The site on this carrier domain-containing protein from the Terrabacteria group posed an awkward chemical problem. Loops crowded with carboxylates lie beside short helices bearing nonpolar and aromatic side chains, so an antibody Fv had to cover greasy surface while accommodating charges that are costly to strip of water. All structures and binding outcomes here were computed, not measured.

The target: MKKDEFINTIKEALQRDGELTEDMVLAELEEWDSLAALSIIAIFDKYFSIKYKYNDISKLYNIGDLIKLANGKLE

The starting Fv, numbered sequentially along each chain: VH: QVQLVESGPEMRKPGESLKISCKTSGYIDPFFRIAWVRQLPGKGLQWMGIILPLNGHARYHPSVQGHVTMSTDSSLTTAYLQWSSLKASDTGIYYCARRNPGSESRYAFESWGQGTLVTVSS VL: DIQLTQSPDSLAVSLGERATINCKSSQSLLKKTNGKNRLAWYQHKSGQPPKLLFFWASTRASGVSDRFSGSGSGTDFTLTIDNLQAEDVALYYCQHYVDSEYNFGQGTKLEIK

Folding the sequences together gives this model.
Amino acid sequence: MKKDEFINTIKEALQRDGELTEDMVLAELEEWDSLAALSIIAIFDKYFSIKYKYNDISKLYNIGDLIKLANGKLE
Amino acid sequence: QVQLVESGPEMRKPGESLKISCKTSGYIDPFFRIAWVRQLPGKGLQWMGIILPLNGHARYHPSVQGHVTMSTDSSLTTAYLQWSSLKASDTGIYYCARRNPGSESRYAFESWGQGTLVTVSS
Amino acid sequence: DIQLTQSPDSLAVSLGERATINCKSSQSLLKKTNGKNRLAWYQHKSGQPPKLLFFWASTRASGVSDRFSGSGSGTDFTLTIDNLQAEDVALYYCQHYVDSEYNFGQGTKLEIK
Repeated sequence: MKKDEFINTIKEALQRDGELTEDMVLAELEEWDSLAALSIIAIFDKYFSIKYKYNDISKLYNIGDLIKLANGKLE
Repeated sequence: QVQLVESGPEMRKPGESLKISCKTSGYIDPFFRIAWVRQLPGKGLQWMGIILPLNGHARYHPSVQGHVTMSTDSSLTTAYLQWSSLKASDTGIYYCARRNPGSESRYAFESWGQGTLVTVSS
Repeated sequence: DIQLTQSPDSLAVSLGERATINCKSSQSLLKKTNGKNRLAWYQHKSGQPPKLLFFWASTRASGVSDRFSGSGSGTDFTLTIDNLQAEDVALYYCQHYVDSEYNFGQGTKLEIK
């Protein structure tokens, strides 16, 4: 999965209309909540077979941090 | 039942510091957010900013950026609004409000504190 | 930056009549992913905190009388109060909540004629 495809997968999981860029702060996204964090955990399991815990995701700062958690599995 | 209790009225002189508080109670999803909204004399409601206590990130309206600081206590149940140097033009009523996650109204301010009157005069 | 303009700035309406308050947004408030508009209405009575009336433009908040209704889409929104009562005297505000901003319109003062 390419980085742009991953960012779009996150955008769809958040149900976000606008663009999603690496420097965007998660807390500033209106859609950022407990359900969003759980959906992202499910994305990592489904696409990368990585099982993150709730706090690994819920306390992240920005979208770039999510990209780092893909752990080099992005193309 | 969500309740927001604000600190009492404050009187200060220009140049003085001030920290007012908003304590939340009731069920709290850790993703709740606290907004500050003020009403200056002769003006309408003005959104000042919003904080996510879970990670301490605050977003400020440009008109108050650099003039106020939003923070929370370590228990994440009390939000603060703080000035390092008050101006006479800060005189007004300051409300805290909460976004309540887990409902259809979760993007709106469903719960409000009673307001804190701040008077800044020579 | 999204601006909300309310009209009129003030109005006086006789008891039992209909009050109509308009809110115009400089940009569409439609959230395409759910088809709803990111607009709320608040009532602000003297000596009380603001009270949420509507969210998603037309969804009534808990405890709000059915005499109130919210309508509109895109950039044009309306708050309507039927059968006006004395307790409806207040300031009324629209608010958007697009992109984690929460700006209010300038407010509309409603009085009994």

## Heavy-chain N55F

The predicted binding call for heavy-chain N55F was a large loss. In CDR-H2, the asparagine had only grazed target A27 and L60, yet with phenylalanine the complex could not be placed reliably. Perhaps the ring did not fit there, but so light a contact explains little.

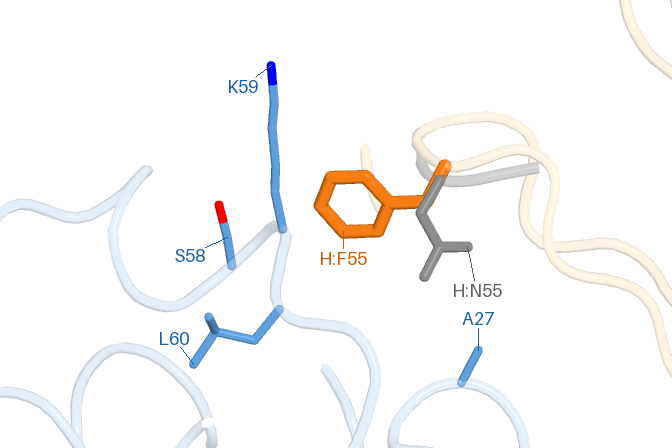
Heavy-chain N55F laid onto the earlier pose near target A27, S58, K59 and L60, with the old side chain gray, the new one orange and target residues blue. Here and below, any dashes link polar atoms that lie close in one sampled model; a bond that most other predictions lack is treated as absent in the text.

## Heavy-chain R99K

With heavy-chain R99K in the binder, predicted affinity held about level. The CDR-H3 arginine had hydrogen-bonded to the backbone of target E30, whereas lysine found no lasting partner. That bond seemed dispensable, but the baseline kept arginine.

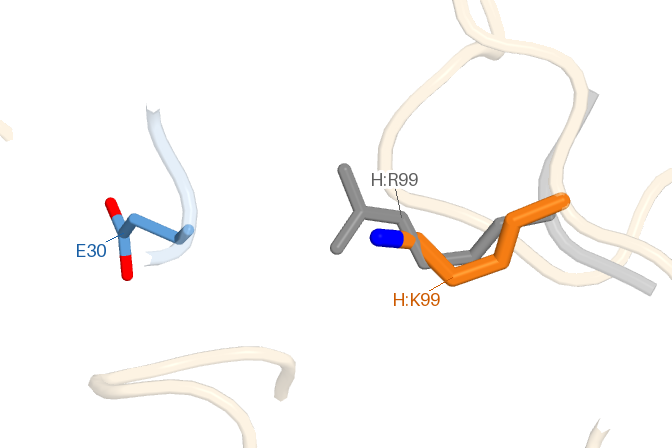
Heavy-chain R99K beside target E30.

## Heavy-chain F31N and N55R

The variant combining heavy-chain F31N and N55R was predicted to lower affinity sharply. In CDR-H1, F31 had nestled among target W32, D33, S34, A37, Y54 and S58; asparagine reached only D33. The new R55 met target A27 and K59 and bonded to the S58 backbone, while the salt bridges from heavy-chain R59 to target E28 and light-chain R38 to target E30 disappeared. I suspected the missing ring, though neither mutation was isolated.

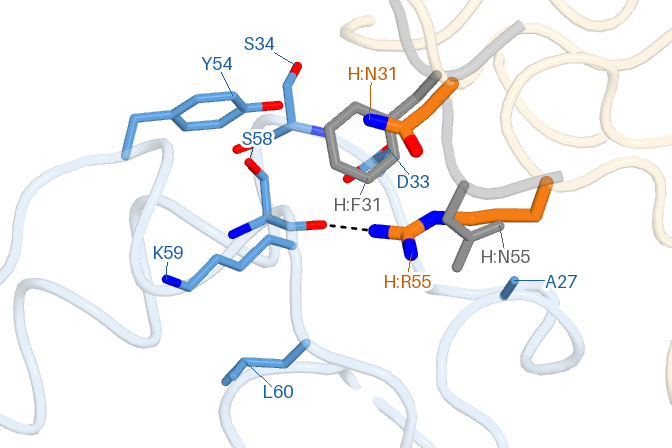
Heavy-chain F31N and N55R with target A27, D33, S34, Y54, S58, K59 and L60.

## Light-chain K31L and S100K

As I read the prediction, light-chain K31L with S100K was a severe loss for binding. K31, in CDR-L1, had formed salt bridges with target E30 and E31 and bonded to the Q15 backbone. S100, in CDR-L3, had bonded to the backbone of target E28 and E30. The variant gave no trustworthy complex. Either removing a well-paired charge or crowding the serine's position could have been responsible.

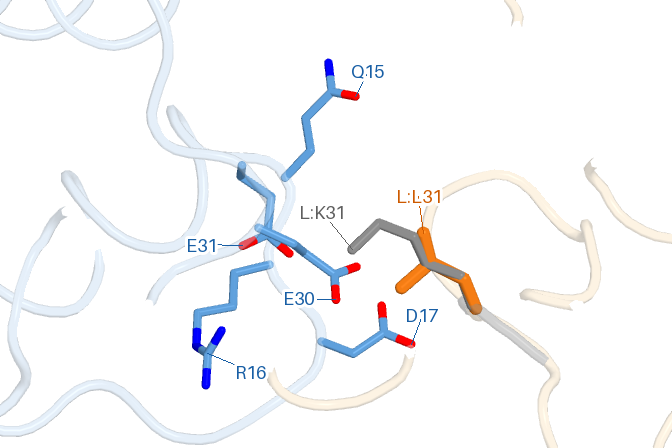
Light-chain K31L laid onto the earlier pose near target Q15, R16, D17, E30 and E31.

## Heavy-chain H57Y and light-chain T33S

For heavy-chain H57Y with light-chain T33S, the computed call was a loss. Like histidine, the CDR-H2 tyrosine lay against target V25, A27 and E28 and hydrogen-bonded to E28. The CDR-L1 serine kept threonine's bonds to target Q15 and D17 but, lacking the methyl, lost its packing against D17. Such similar contacts did not clearly explain the decline.

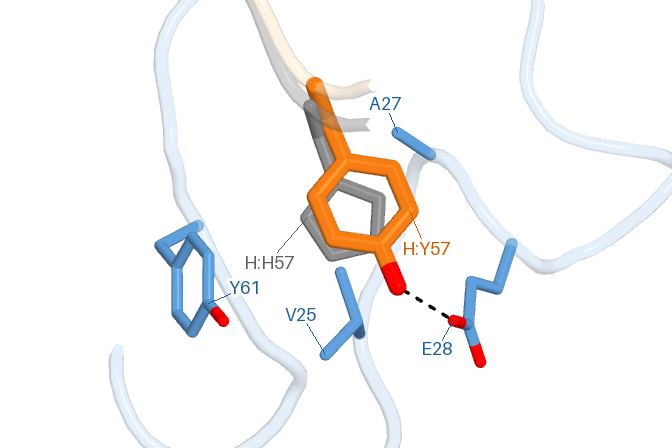
Heavy-chain H57Y with target V25, A27, E28 and Y61.

## Light-chain D99E

Putting light-chain D99E into the binder raised predicted affinity. The CDR-L3 aspartate had bonded through its backbone to target E30, with its charge uncomfortably near that glutamate. Both features persisted, but the longer side chain now formed a salt bridge with target R16. That extra reach apparently outweighed the loss of light-chain S100's bond to the target E30 backbone. This became the baseline.

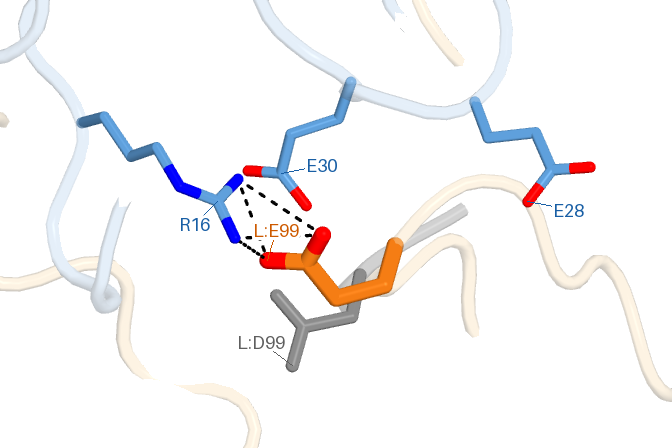
Light-chain D99E with target R16, E28 and E30.

## Heavy-chain L54G

Heavy-chain L54G came out as affinity-enhancing in the model. The CDR-H2 leucine had rested against target S58 and K59, while glycine only brushed S58. CDR-H1 contacts shifted too: heavy-chain P30 met target S58, and heavy-chain D29 traded its hydrogen bond to target S34 for bonding and packing with Y54. Heavy-chain R59 lost its packing against target E28. Removing bulk may have let the neighbouring loop settle against the helix, and the glycine was carried forward.

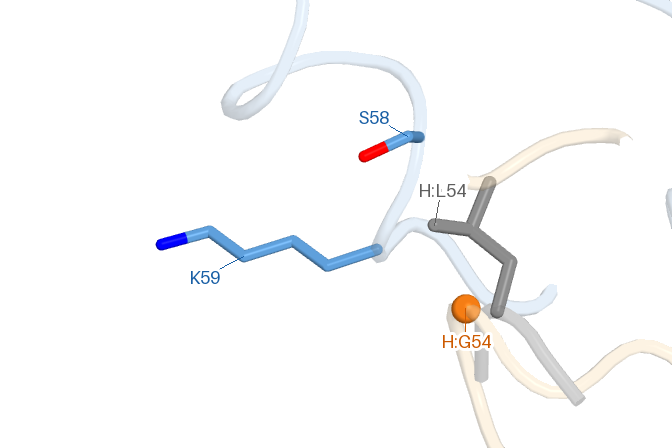
Heavy-chain L54G beside target S58 and K59.

## Heavy-chain F31A and H57R

To my eye, heavy-chain F31A with H57R was a large predicted loss. Of the broad patch the phenylalanine had covered, alanine touched only target D33. Arginine kept target V25, gave up A27, formed a salt bridge with E28 and hydrogen-bonded to Y61. Heavy-chain N55 lost the contacts it had by then made with target K59 and the L60 backbone. The new polar interactions evidently could not make up for what had gone.

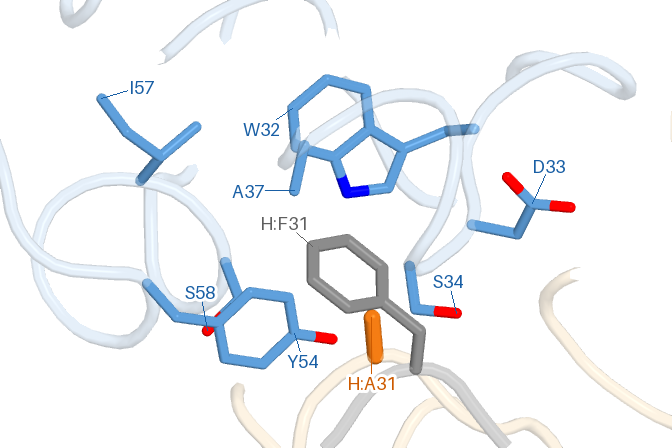
Heavy-chain F31A with target W32, D33, S34, A37, Y54, I57 and S58.

## Light-chain K32R

The modelled call for light-chain K32R was essentially no change. This CDR-L1 position had held target D17 through its own backbone; arginine added a salt bridge and a bond to the D17 backbone. Water may have competed too well for these to matter. The baseline retained lysine.

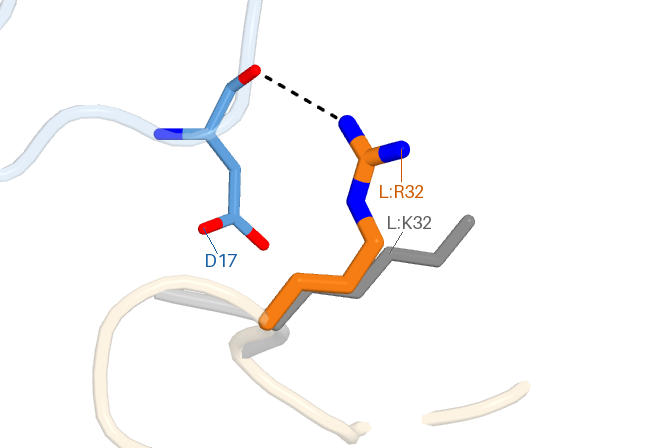
Light-chain K32R beside target D17.

## Heavy-chain H57R

When heavy-chain H57R went in alone, predicted affinity fell. Arginine kept histidine's contacts with target V25 and A27, replaced its packing and hydrogen bond at E28 with a salt bridge, and reached Y61. Heavy-chain N55 again let go of target K59 and L60, suggesting that the long side chain disturbed CDR-H2. The decline was milder than with F31A included, which implicated the missing phenylalanine in that larger loss.

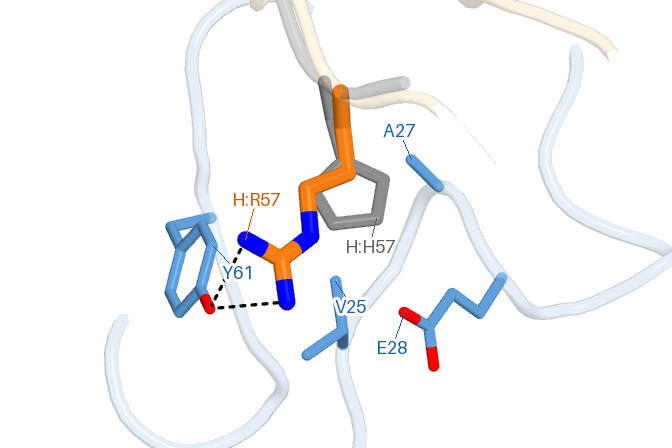
Heavy-chain H57R with target V25, A27, E28 and Y61.

## Heavy-chain R59K and G102Y

The variant carrying heavy-chain R59K and G102Y was predicted to enhance affinity. In CDR-H2, arginine's salt bridge to target E28 gave way to simple packing by lysine. In CDR-H3, glycine's backbone bond to target S34 was replaced by a tyrosine lying against S34 and L35. Heavy-chain P101 also met target D33 and heavy-chain D29 regained target S34, while light-chain K31 lost its bond to the target Q15 backbone. Covering the leucine with a ring was a plausible benefit, but the two mutations could not be separated. Both entered the baseline.

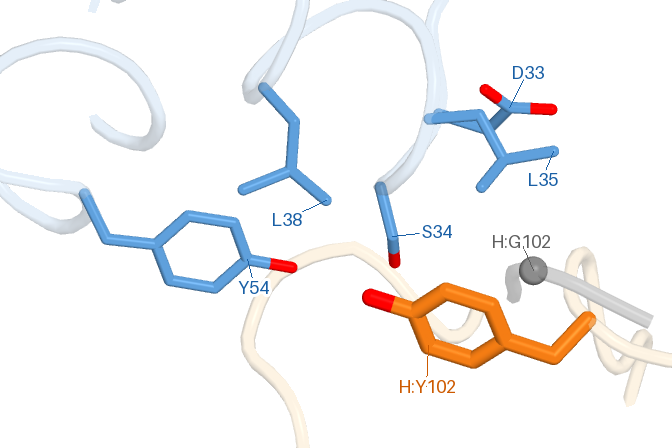
Heavy-chain G102Y with target D33, S34, L35, L38 and Y54.

## Light-chain K31Y and E99N

The way I saw it, light-chain K31Y with E99N was a major loss for predicted binding. Tyrosine offered a hydrogen bond to target E31 where lysine had bridged E30 and E31. Asparagine kept the backbone bond to target E30 and removed the nearby like charge, but gave up the R16 salt bridge. Light-chain T33 also lost its bonds to target D17. Neutral groups seemed poor substitutes, though the blame could not be divided.

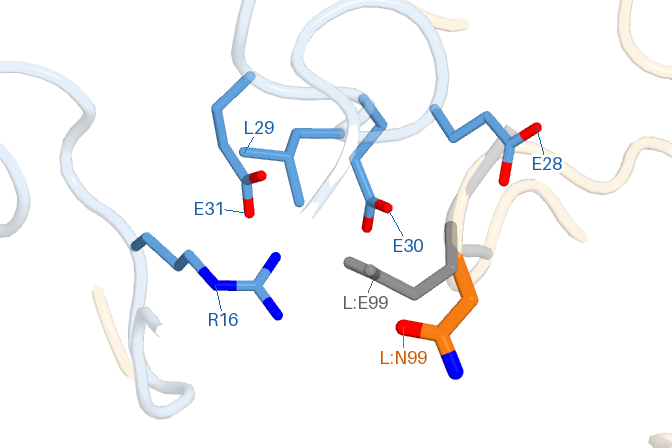
Light-chain E99N with target R16, E28, L29, E30 and E31.

## Light-chain R38Y

The computed binding call for light-chain R38Y was a loss. The CDR-L1 arginine had both touched target E30 and paired with its charge; tyrosine preserved only the touch. New bonds from heavy-chain R33 and light-chain S100 to the target backbone did not compensate, suggesting that E30 needed a cation here.

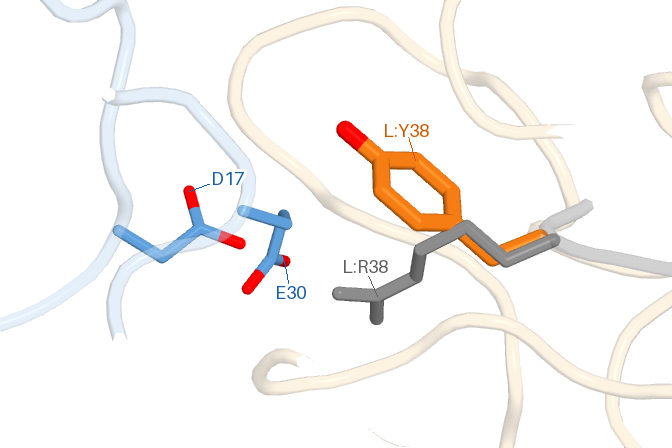
Light-chain R38Y with target D17 and E30.

## Light-chain K31N

With light-chain K31N alone, predicted affinity dropped steeply. Asparagine bonded to the target Q15 backbone and touched D17, but lysine's salt bridges to E30 and E31 were gone. Light-chain T33 lost its hydrogen bonds to target Q15 and D17, although light-chain R38 gained a salt bridge to D17. Every variant that removed this lysine fared much worse, so I inferred that it both countered the acidic loop and helped position CDR-L1.

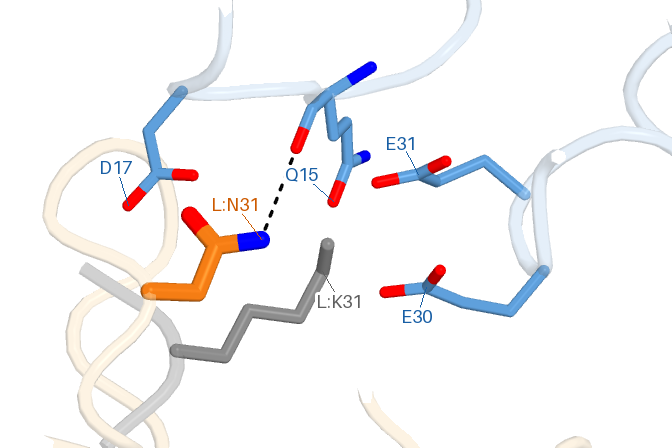
Light-chain K31N with target Q15, D17, E30 and E31.

## Heavy-chain F31T and Y107K

Heavy-chain F31T with Y107K was modelled as affinity-lowering. Threonine retained target D33, S34 and S58 and bonded to the S34 backbone, but lost W32, A37, Y54 and I57. In CDR-H3, lysine exchanged tyrosine's contact with target E30 for a salt bridge to D33. The result fitted a need for the ring at heavy-chain position 31, although that position was never mutated alone.

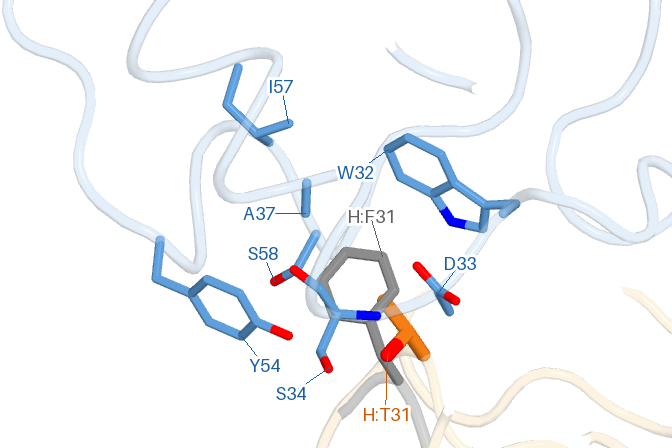
Heavy-chain F31T with target W32, D33, S34, A37, Y54, I57 and S58.

## What the target wants

The best design carried heavy-chain L54G, R59K and G102Y with light-chain D99E. It was predicted to bind far better than the start, with a confidently modelled interface.

Its sequence: VH: QVQLVESGPEMRKPGESLKISCKTSGYIDPFFRIAWVRQLPGKGLQWMGIILPGNGHAKYHPSVQGHVTMSTDSSLTTAYLQWSSLKASDTGIYYCARRNPYSESRYAFESWGQGTLVTVSS VL: DIQLTQSPDSLAVSLGERATINCKSSQSLLKKTNGKNRLAWYQHKSGQPPKLLFFWASTRASGVSDRFSGSGSGTDFTLTIDNLQAEDVALYYCQHYVESEYNFGQGTKLEIK

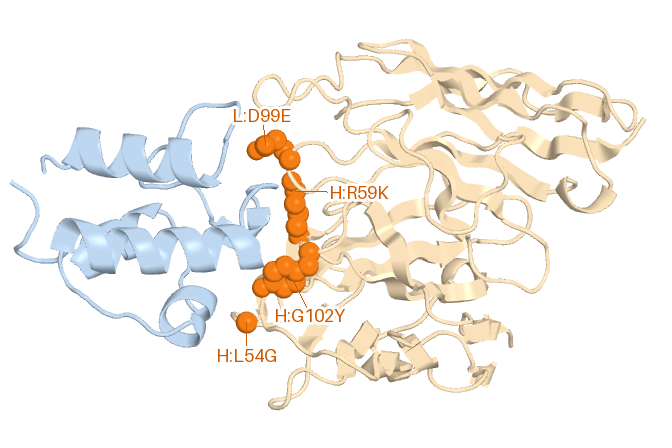
The final complex, with the target pale blue, the binder pale orange and side chains that differ from the start as orange spheres.

The predictions favored cations at light-chain 31, facing target E30 and E31, and light-chain 38, facing E30, along with a glutamate at light-chain 99 long enough to reach target R16. On the heavy chain they favored phenylalanine at 31, spanning the patch around target W32, A37, Y54 and I57, with glycine at 54, asparagine at 55 and histidine at 57. Heavy-chain Y102 against target L35 was favored in company with heavy-chain K59.

They argued against neutralizing those light-chain cations, shrinking heavy-chain F31, or enlarging heavy-chain 55 and 57. Simply adding salt bridges to this acidic surface was not enough: arginine at light-chain 32 left predicted binding about the same, and at heavy-chain 57 it weakened it.